# A walk through nanobody variants against ParE

The target was the plasmid stabilization system protein ParE from Sphingobacteriaceae.

Target sequence: MQYTLSFTPEAEDTYDSLSSQLVERWGERFVLKFEGRVSKALDTLSRTPFLYPVAIEETQIRKCIVHNNCSILYKVDGRIVTVICFWDNRQEPLFNI

Starting nanobody binder (each chain numbered sequentially): EVQLVESGGGVVQPGGSLRLSCAASGFMFKYGIMSWVRQAPGKGPEWVSSISMASGTTMYADSVKGRFTISRDNSKNTLYLQMNSLRPEDTALYYCAKDLGPGGSSERSSQGTLVTVSS

Predicted complex (target, then binder):
């Protein structure tokens, strides 16, 4: 069974920002490998979205750690997985959604 | 389910050009990385090129750098490989791969498209 992925505007913005910063800091080879990991994580969310733990109990927001520098914050409603943002793990957790 | 369908292969003379296409469905094409891989007769898979779908960042194998150009059209869920200045050693079955990073290899999950460079 497959869930439908949906992306908020914040998820799109945070992904673009993080990707650009990583290219500047770590170069093209690292970013391409990193984005491959993100894509594999998104596939997992579309099939087994409950695999990763709840990070914010009140809103049932879950956290998928993709790399030391990146987590996916998301929630599940019915058959829809909503990706809320791509979080840079070197910052304080972002909980205002 | 993930589906990848390659096209655009054919027979060309050395120095010729071809443009390969990879139509994709069943996943979020906008995010992640797509690659071209080739497999010559009797040889293992060889990574050719990768592109980030979001940023457009690209990398190429040394053997094709300057001759091949990877690109994508996110509105059509299609990956492209423009191959110029083709050589006999470029003869191979070409296929696209999802989530494969630079220098990696993966088993082929699609039919691919055959490119033959010969006079």

Every structure and binding outcome here was predicted by computation, and none was measured.

## CDR2 and its neighbouring loops

The first step changed the binder's Ile51 to Leu. Modelled in complex with the target, the variant seemed no different as a binder. Both side chains, at the start of CDR2, only grazed the target's Leu32, so exchanging one hydrophobic isomer for another probably altered little. The starting design remained the running best.

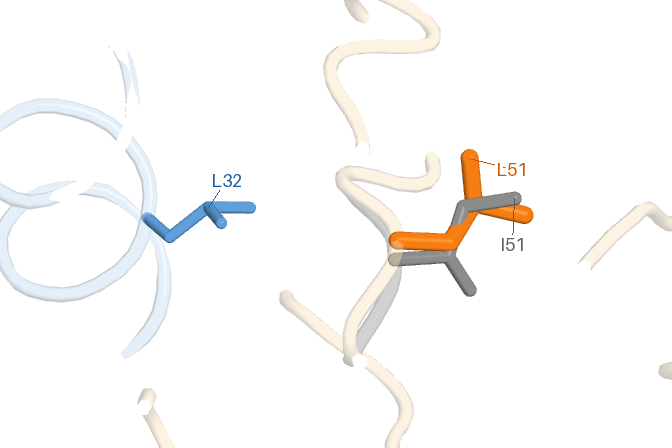
Ile51 to Leu beside the target's Leu32, with the old side chain in gray, the new one in orange and target residues in blue. Only one of the repeated predictions is pictured each time, with dashes for its possible hydrogen bonds; some don't hold up in repeat predictions, and the text doesn't count them.

The next step combined Ser55 to Phe, Met59 to Ile and Lys98 to Leu. This form was predicted to perform worse than the running best. Ser55 had only brushed the target, but Met59 had rested against its Glu28, Arg29 and Leu32, and Lys98 had formed a hydrogen bond to its Ser39 and a salt bridge with its Asp43. Leucine's side chain could supply neither polar link, although the variant could not be placed reliably and no one mutation could be blamed.

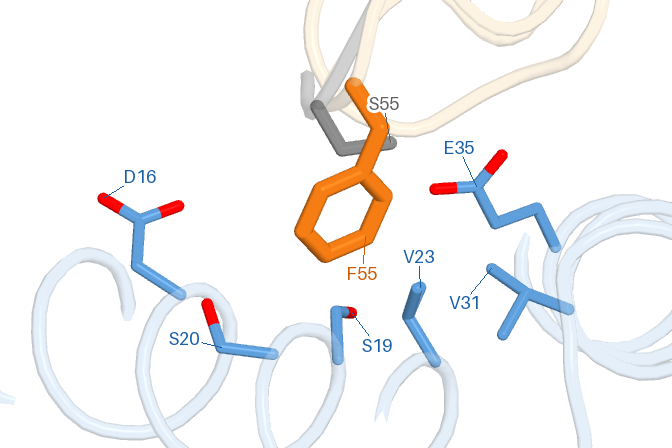
Ser55 to Phe among target residues including Ser19, Val23 and Glu35.

Gly32 to Asp was paired with Asp99 to Glu, and their computed effect on binding was detrimental. In CDR1, Gly32 had lain near the target's Tyr15, Glu35 and Ser39. In CDR3, Asp99 had hydrogen-bonded to the target's Ser39 and leaned on its Lys40. A new carboxylate near Glu35 might have been repelled, but there was no dependable model of the complex to confirm it.

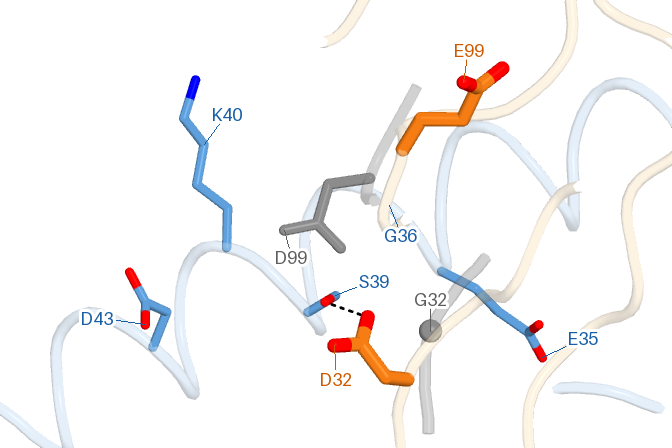
Gly32 to Asp and Asp99 to Glu, with the target's Glu35, Gly36, Ser39, Lys40 and Asp43.

For this binder, Thr57 to Ile was predicted to be neutral. The CDR2 residue sat against the target's Glu28 and Leu32 before and after. Both side chains branch at the beta carbon, and that shared shape may have let them fill the site similarly. The mutation was not carried forward.

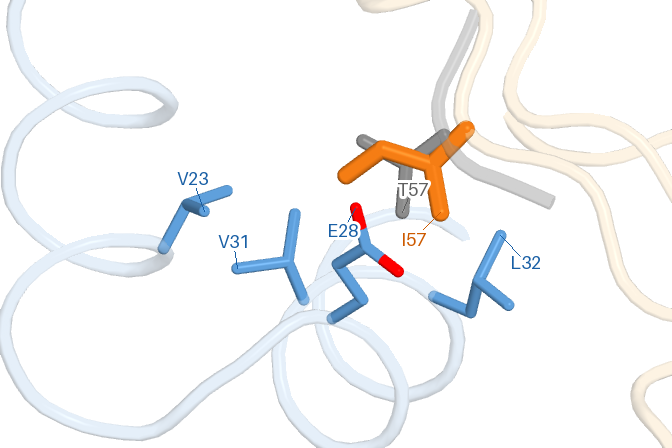
Thr57 to Ile beside the target's Val23, Glu28, Val31 and Leu32.

## Along the target helix from Leu32 to Asp43

Ile33 to Trp, Ser52 to Asp and Asp99 to Asn together appeared detrimental to modelled binding. Ile33 had covered the target's Leu32 and Gly36, while Ser52 had hydrogen-bonded to its Glu35. Tryptophan may have been too bulky, aspartate would have set one acid against another, and asparagine removed a negative charge near the target's Lys40. With no trustworthy arrangement of the two chains, these remained possibilities.

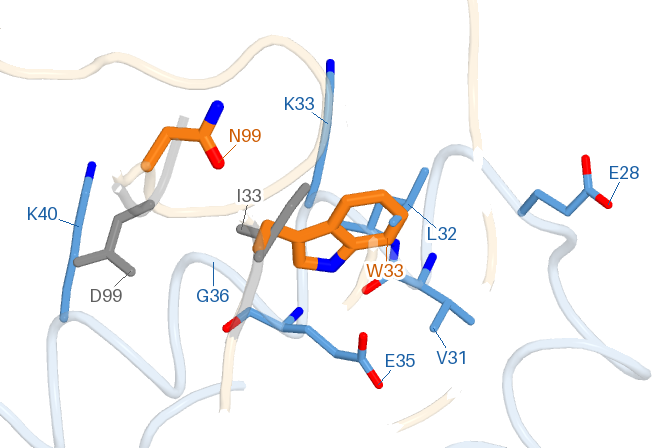
Ile33 to Trp and Asp99 to Asn, overlaid on the earlier design's pose, with target residues including Leu32, Gly36 and Lys40.

Versus the running best, the variant with Gly32 to Phe and Lys98 to Val was expected to be the weaker binder. It put an aromatic ring where glycine had skimmed the target, and it removed the amine that had reached the target's Ser39 and Asp43. Crowding or lost polar bonds could each have mattered, and the new contacts were unresolved.

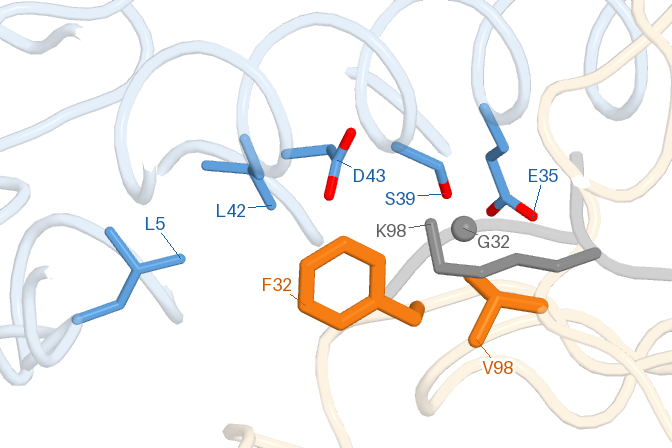
Gly32 to Phe and Lys98 to Val, with the target's Leu5, Glu35, Ser39, Leu42 and Asp43.

Ala54 to Tyr came with Asp99 to Tyr, and the modelled variant seemed a weaker binder. Ala54 had tucked its methyl group against the target's Tyr15, and Asp99 had fitted beside its Ser39 and Lys40. These sites may have lacked room for a large ring, but the complex was too uncertain to tell which mutation mattered.

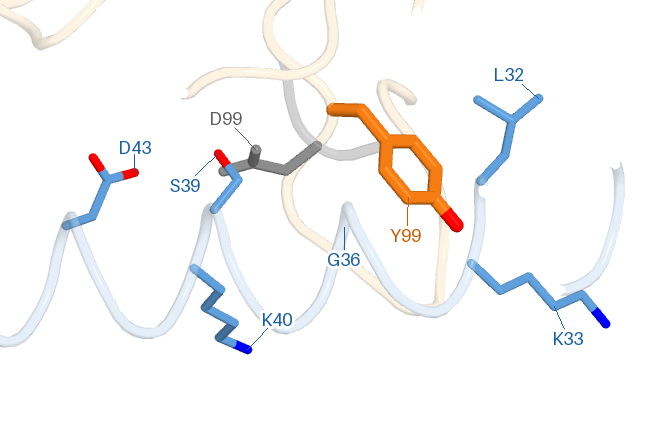
Asp99 to Tyr among target residues including Gly36, Ser39, Lys40 and Asp43.

Asp99 to Glu, on its own, was predicted to perform worse than the running best. No clear binding geometry emerged. Glutamate kept the charge and added one methylene, which might have spoiled the hydrogen bond to the target's Ser39 or pushed the carboxylate toward its already close Asp43. This mutation was enough to lower the prediction, so the part played by its earlier partner, Gly32 to Asp, remained unknown.

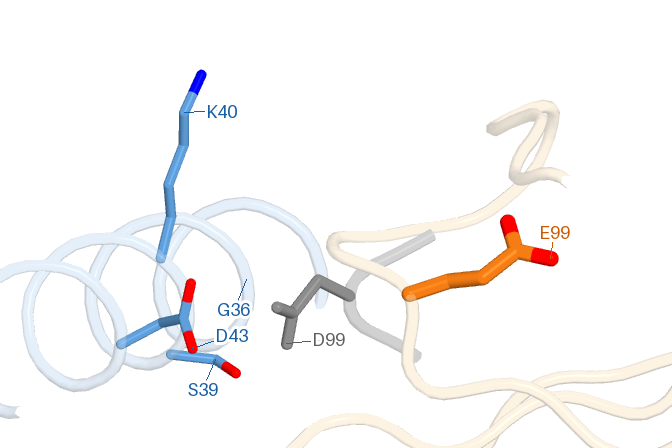
Asp99 to Glu beside the target's Gly36, Ser39, Lys40 and Asp43.

## CDR1 and the CDR3 proline

The joint effect of Tyr31 to Phe and Pro102 to Ile on predicted binding was detrimental. Tyr31 had nestled among the target's Phe7, Tyr15 and Leu42. Pro102 had touched the target's Leu32 and made a backbone hydrogen bond to its Arg29. One mutation removed a hydroxyl and the other a ring that restrained the backbone, and the unsettled model could not separate them.

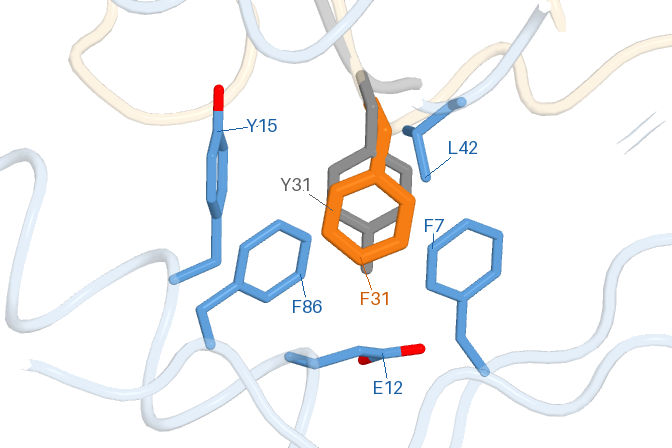
Tyr31 to Phe with the target's Phe7, Glu12, Tyr15, Leu42 and Phe86.

Tyr31 to Glu hindered computed binding. The variant's position on the target was unclear, but the old contacts suggested a reason. The target's Phe7, Tyr15 and Leu42 offered a largely nonpolar surface suited to an aromatic ring. A carboxylate would have covered less of it and paid a price for shedding water there.

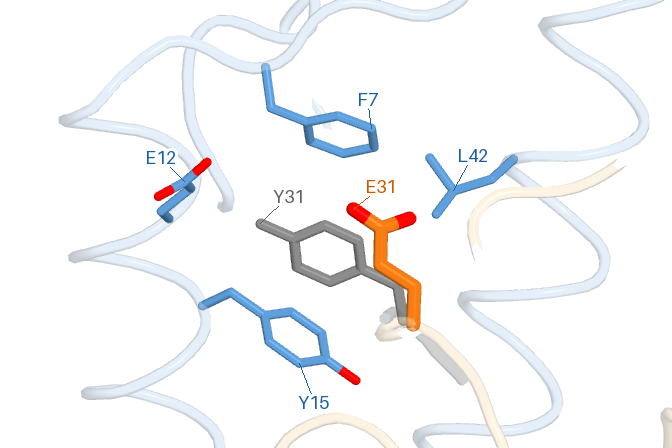
Tyr31 to Glu, overlaid on the earlier design's pose, with the target's Phe7, Glu12, Tyr15 and Leu42.

Pro102 to Ile alone appeared detrimental to predicted binding, and it yielded no reliable complex. Isoleucine was amply hydrophobic for the target's Leu32, so proline's contribution may have been to shape the backbone for its hydrogen bond to the target's Arg29. The result also left open whether Tyr31 to Phe had carried any cost of its own.

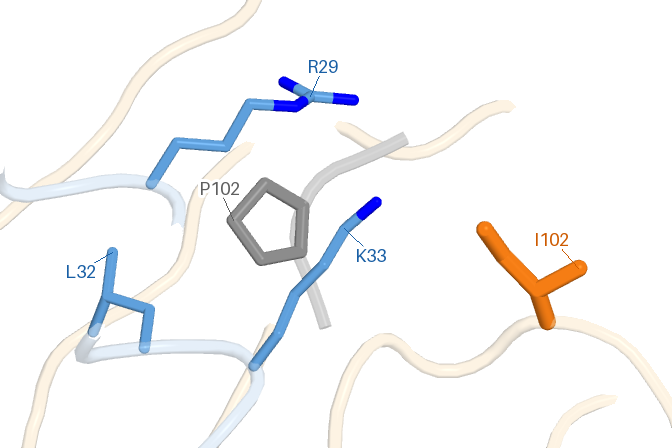
Pro102 to Ile, overlaid on the earlier design's pose, with the target's Arg29, Leu32 and Lys33.

Versus the running best, the Ile33 to Val variant was predicted to be the stronger binder. Valine, shorter by one carbon, kept contact with the target's Leu32 and Gly36 and added its Glu35, perhaps by letting the helix sit more snugly. Elsewhere the binder's Lys30 lost its salt bridge with the target's Glu12, and the binder's Tyr31 and Ala54 lost their packing against the target's Leu42 and Tyr15, respectively. The contacts therefore explained the gain only in part. The Val33 design became the running best.

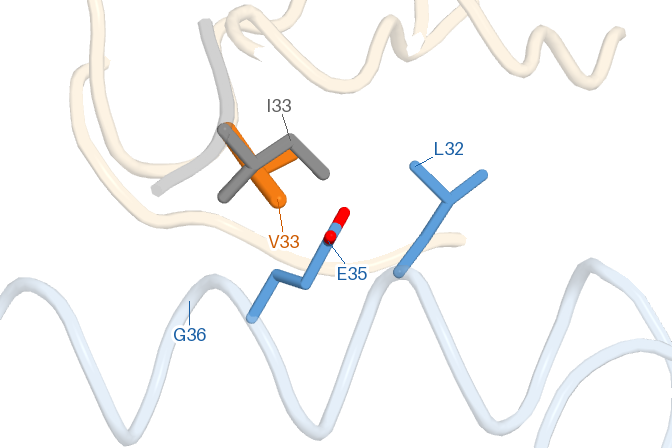
Ile33 to Val beside the target's Leu32, Glu35 and Gly36.

## Around the target's Glu28, Arg29 and Lys33

Modelled with the target, the Ser50 to Lys variant seemed a far weaker binder. The small serine had made only glancing contact with the target's Leu32. A long, positive side chain might have crowded the interface or been repelled by the target's Arg29 and Lys33, though no firm placement was available to check either idea.

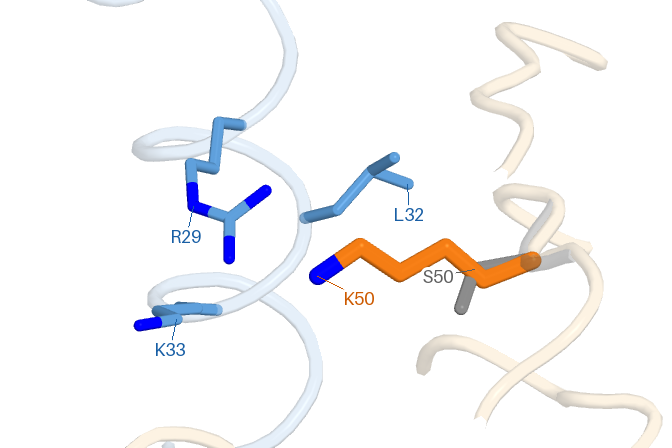
Ser50 to Lys, overlaid on the earlier design's pose, with the target's Arg29, Leu32 and Lys33.

The Pro102 to Lys form performed worse than the running best in the prediction. Proline had lain against the target's Arg29 and Leu32, with a backbone hydrogen bond to the arginine. Lysine lost these contacts and brought its positive charge close to that same arginine. The binder's Tyr31 and Ala54 regained their lost packing, apparently without compensating. As with isoleucine, losing proline's shape may have mattered, here with repulsion added.

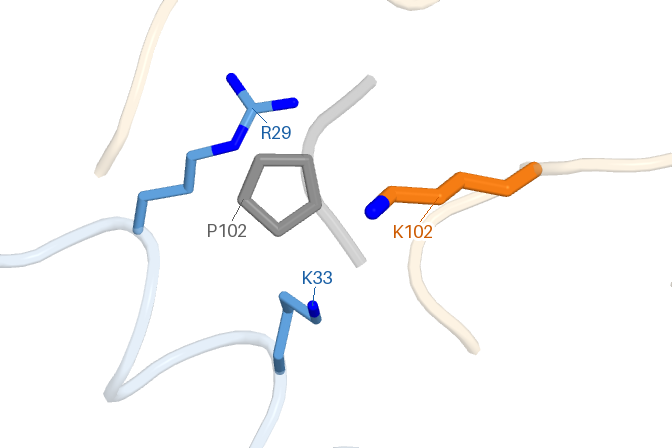
Pro102 to Lys, with the old binder overlaid on the new pose, beside the target's Arg29 and Lys33.

The computed effect of Thr57 to Gln with Pro102 to Asn was strongly detrimental. Thr57 had rested on the target's Glu28, and Pro102 on its Arg29 and Leu32. Both compact residues gave way to more flexible amides, which may have loosened the hold on this end of the helix. The new interface could not be resolved, nor the cost divided between the mutations.

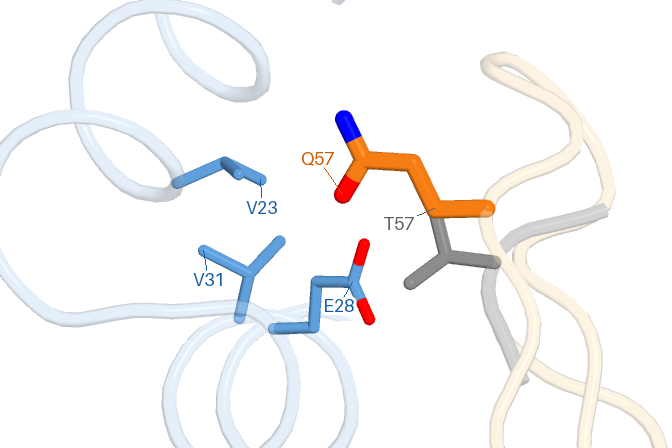
Thr57 to Gln beside the target's Val23, Glu28 and Val31.

Thr57 to Ile together with Gly101 to Ser helped predicted binding. Position 57 still met the target's Glu28, and position 101 still only grazed its Lys33. The binder's Tyr31 recovered the target's Leu42, while Val33 and Pro102 stopped packing against the target's Gly36 and Arg29, respectively. These shifts gave no clear explanation. Thr57 to Ile had been neutral earlier, but in a different background, so serine could not simply take the credit. Both mutations joined Val33 in the running best.

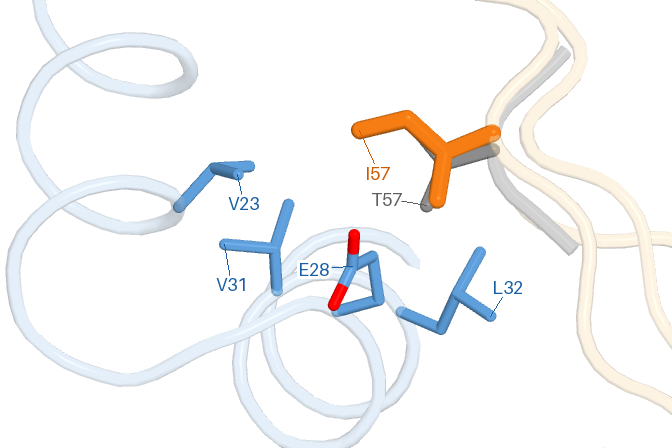
Thr57 to Ile with the target's Val23, Glu28, Val31 and Leu32.

The next step combined Met53 to Asp, Ile57 back to Thr and Ser101 to Asn. The set appeared highly beneficial to modelled binding. Thr57 touched the target's Val31 and Leu32 as well as Glu28, and Asn101 settled against the target's Lys33, which serine had hardly reached. Position 53 had no consistent target contact as either residue.

Nearby, the binder's Ser55 gained packing against the target's Ser19 and Val23, and Val33 exchanged the target's Leu32 for Gly36. This suggested that CDR2 had seated more fully, although no single mutation could be credited. The variant became the running best.

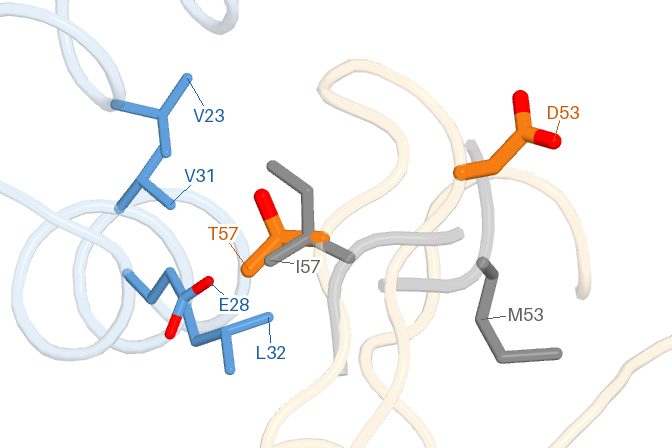
Ile57 to Thr and Met53 to Asp, with the target's Val23, Glu28, Val31 and Leu32.

## Facing the target's Glu35 and Gly36

Versus the running best, the Val33 to Ile variant was expected to be the weaker binder. Isoleucine kept the target's Glu35 and reached its Leu32, but both this residue and the binder's Asp99 lost contact with the target's Gly36. Glycine lets a partner approach a helix closely, and the extra carbon may have held the binder away. Valine, now favored in two backgrounds, was retained.

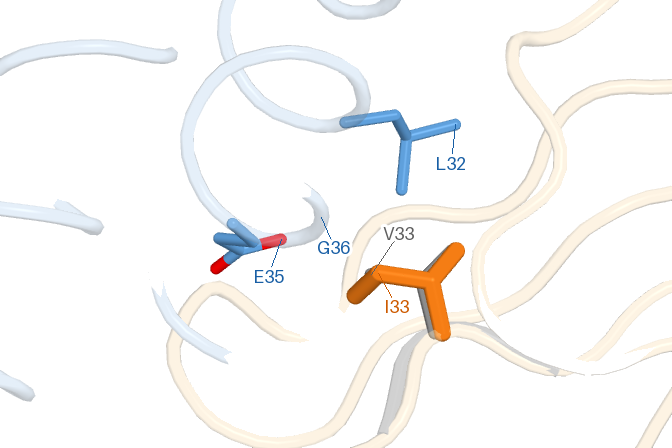
Val33 to Ile beside the target's Leu32, Glu35 and Gly36.

With Gly26 to Gln and Ser52 to Tyr, the modelled variant seemed a far weaker binder. Gly26 had made no lasting contact with the target, whereas Ser52 had hydrogen-bonded to its Glu35. Tyrosine's hydroxyl, at the end of a large ring, was unlikely to fit the same spot, but replacing glycine could also have disturbed CDR1. No credible complex emerged to distinguish these causes, and neither mutation was kept.

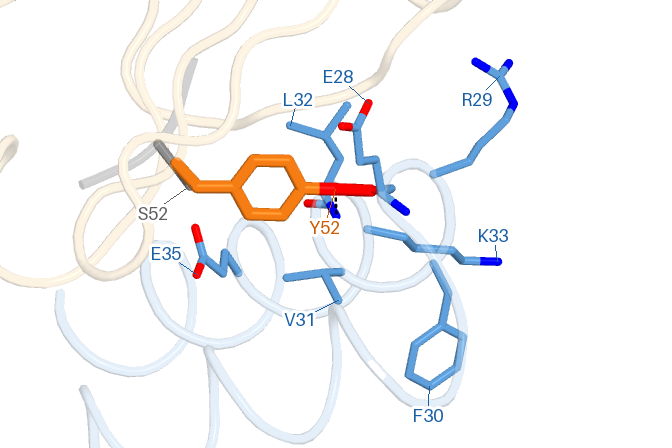
Ser52 to Tyr among target residues including Val31, Leu32 and Glu35.

## The interface as a whole

The best design overall differed from the start by Ile33 to Val, Met53 to Asp and Gly101 to Asn. It was predicted to bind far better than the start, and its interface was modelled with confidence.

Final nanobody: EVQLVESGGGVVQPGGSLRLSCAASGFMFKYGVMSWVRQAPGKGPEWVSSISDASGTTMYADSVKGRFTISRDNSKNTLYLQMNSLRPEDTALYYCAKDLNPGGSSERSSQGTLVTVSS

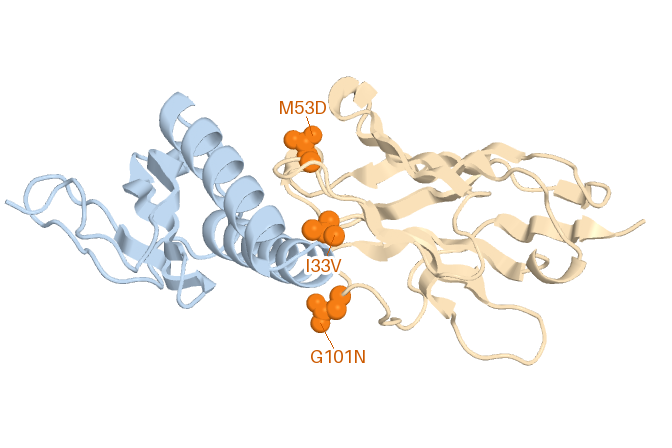
The whole final complex, with the target in pale blue, the binder in pale orange and side chains that differ from the start as orange spheres.

The predictions favored a binder that lay closely along the target helix from Glu28 to Asp43 and covered the nonpolar patch beside it. On that patch, the binder's Met28 met the target's Leu5 and Phe7, and the aromatic Tyr31 met its Phe7, Tyr15 and Leu42. Along the helix, the favored binder had a compact valine at 33, threonine at 57 (where isoleucine was also tolerated), methionine at 59, asparagine at 101 and proline at 102. Of these, valine and proline had the most direct support from single mutations.

The favored polar contacts came from small hydroxyl side chains at the binder's Ser52 and Ser55, both bonded to the target's Glu35, from a positive Lys98 reaching the target's Ser39 and Asp43, and from a short Asp99 beside its Ser39 and Lys40. The predictions argued against an acid at binder position 31, lysine at 50, a longer acid at 99 and replacing Pro102. Bulky aromatics at 32, 33, 52, 54, 55 or 99 and the loss of Lys98 also looked best avoided, though those mutations were seen only in combinations.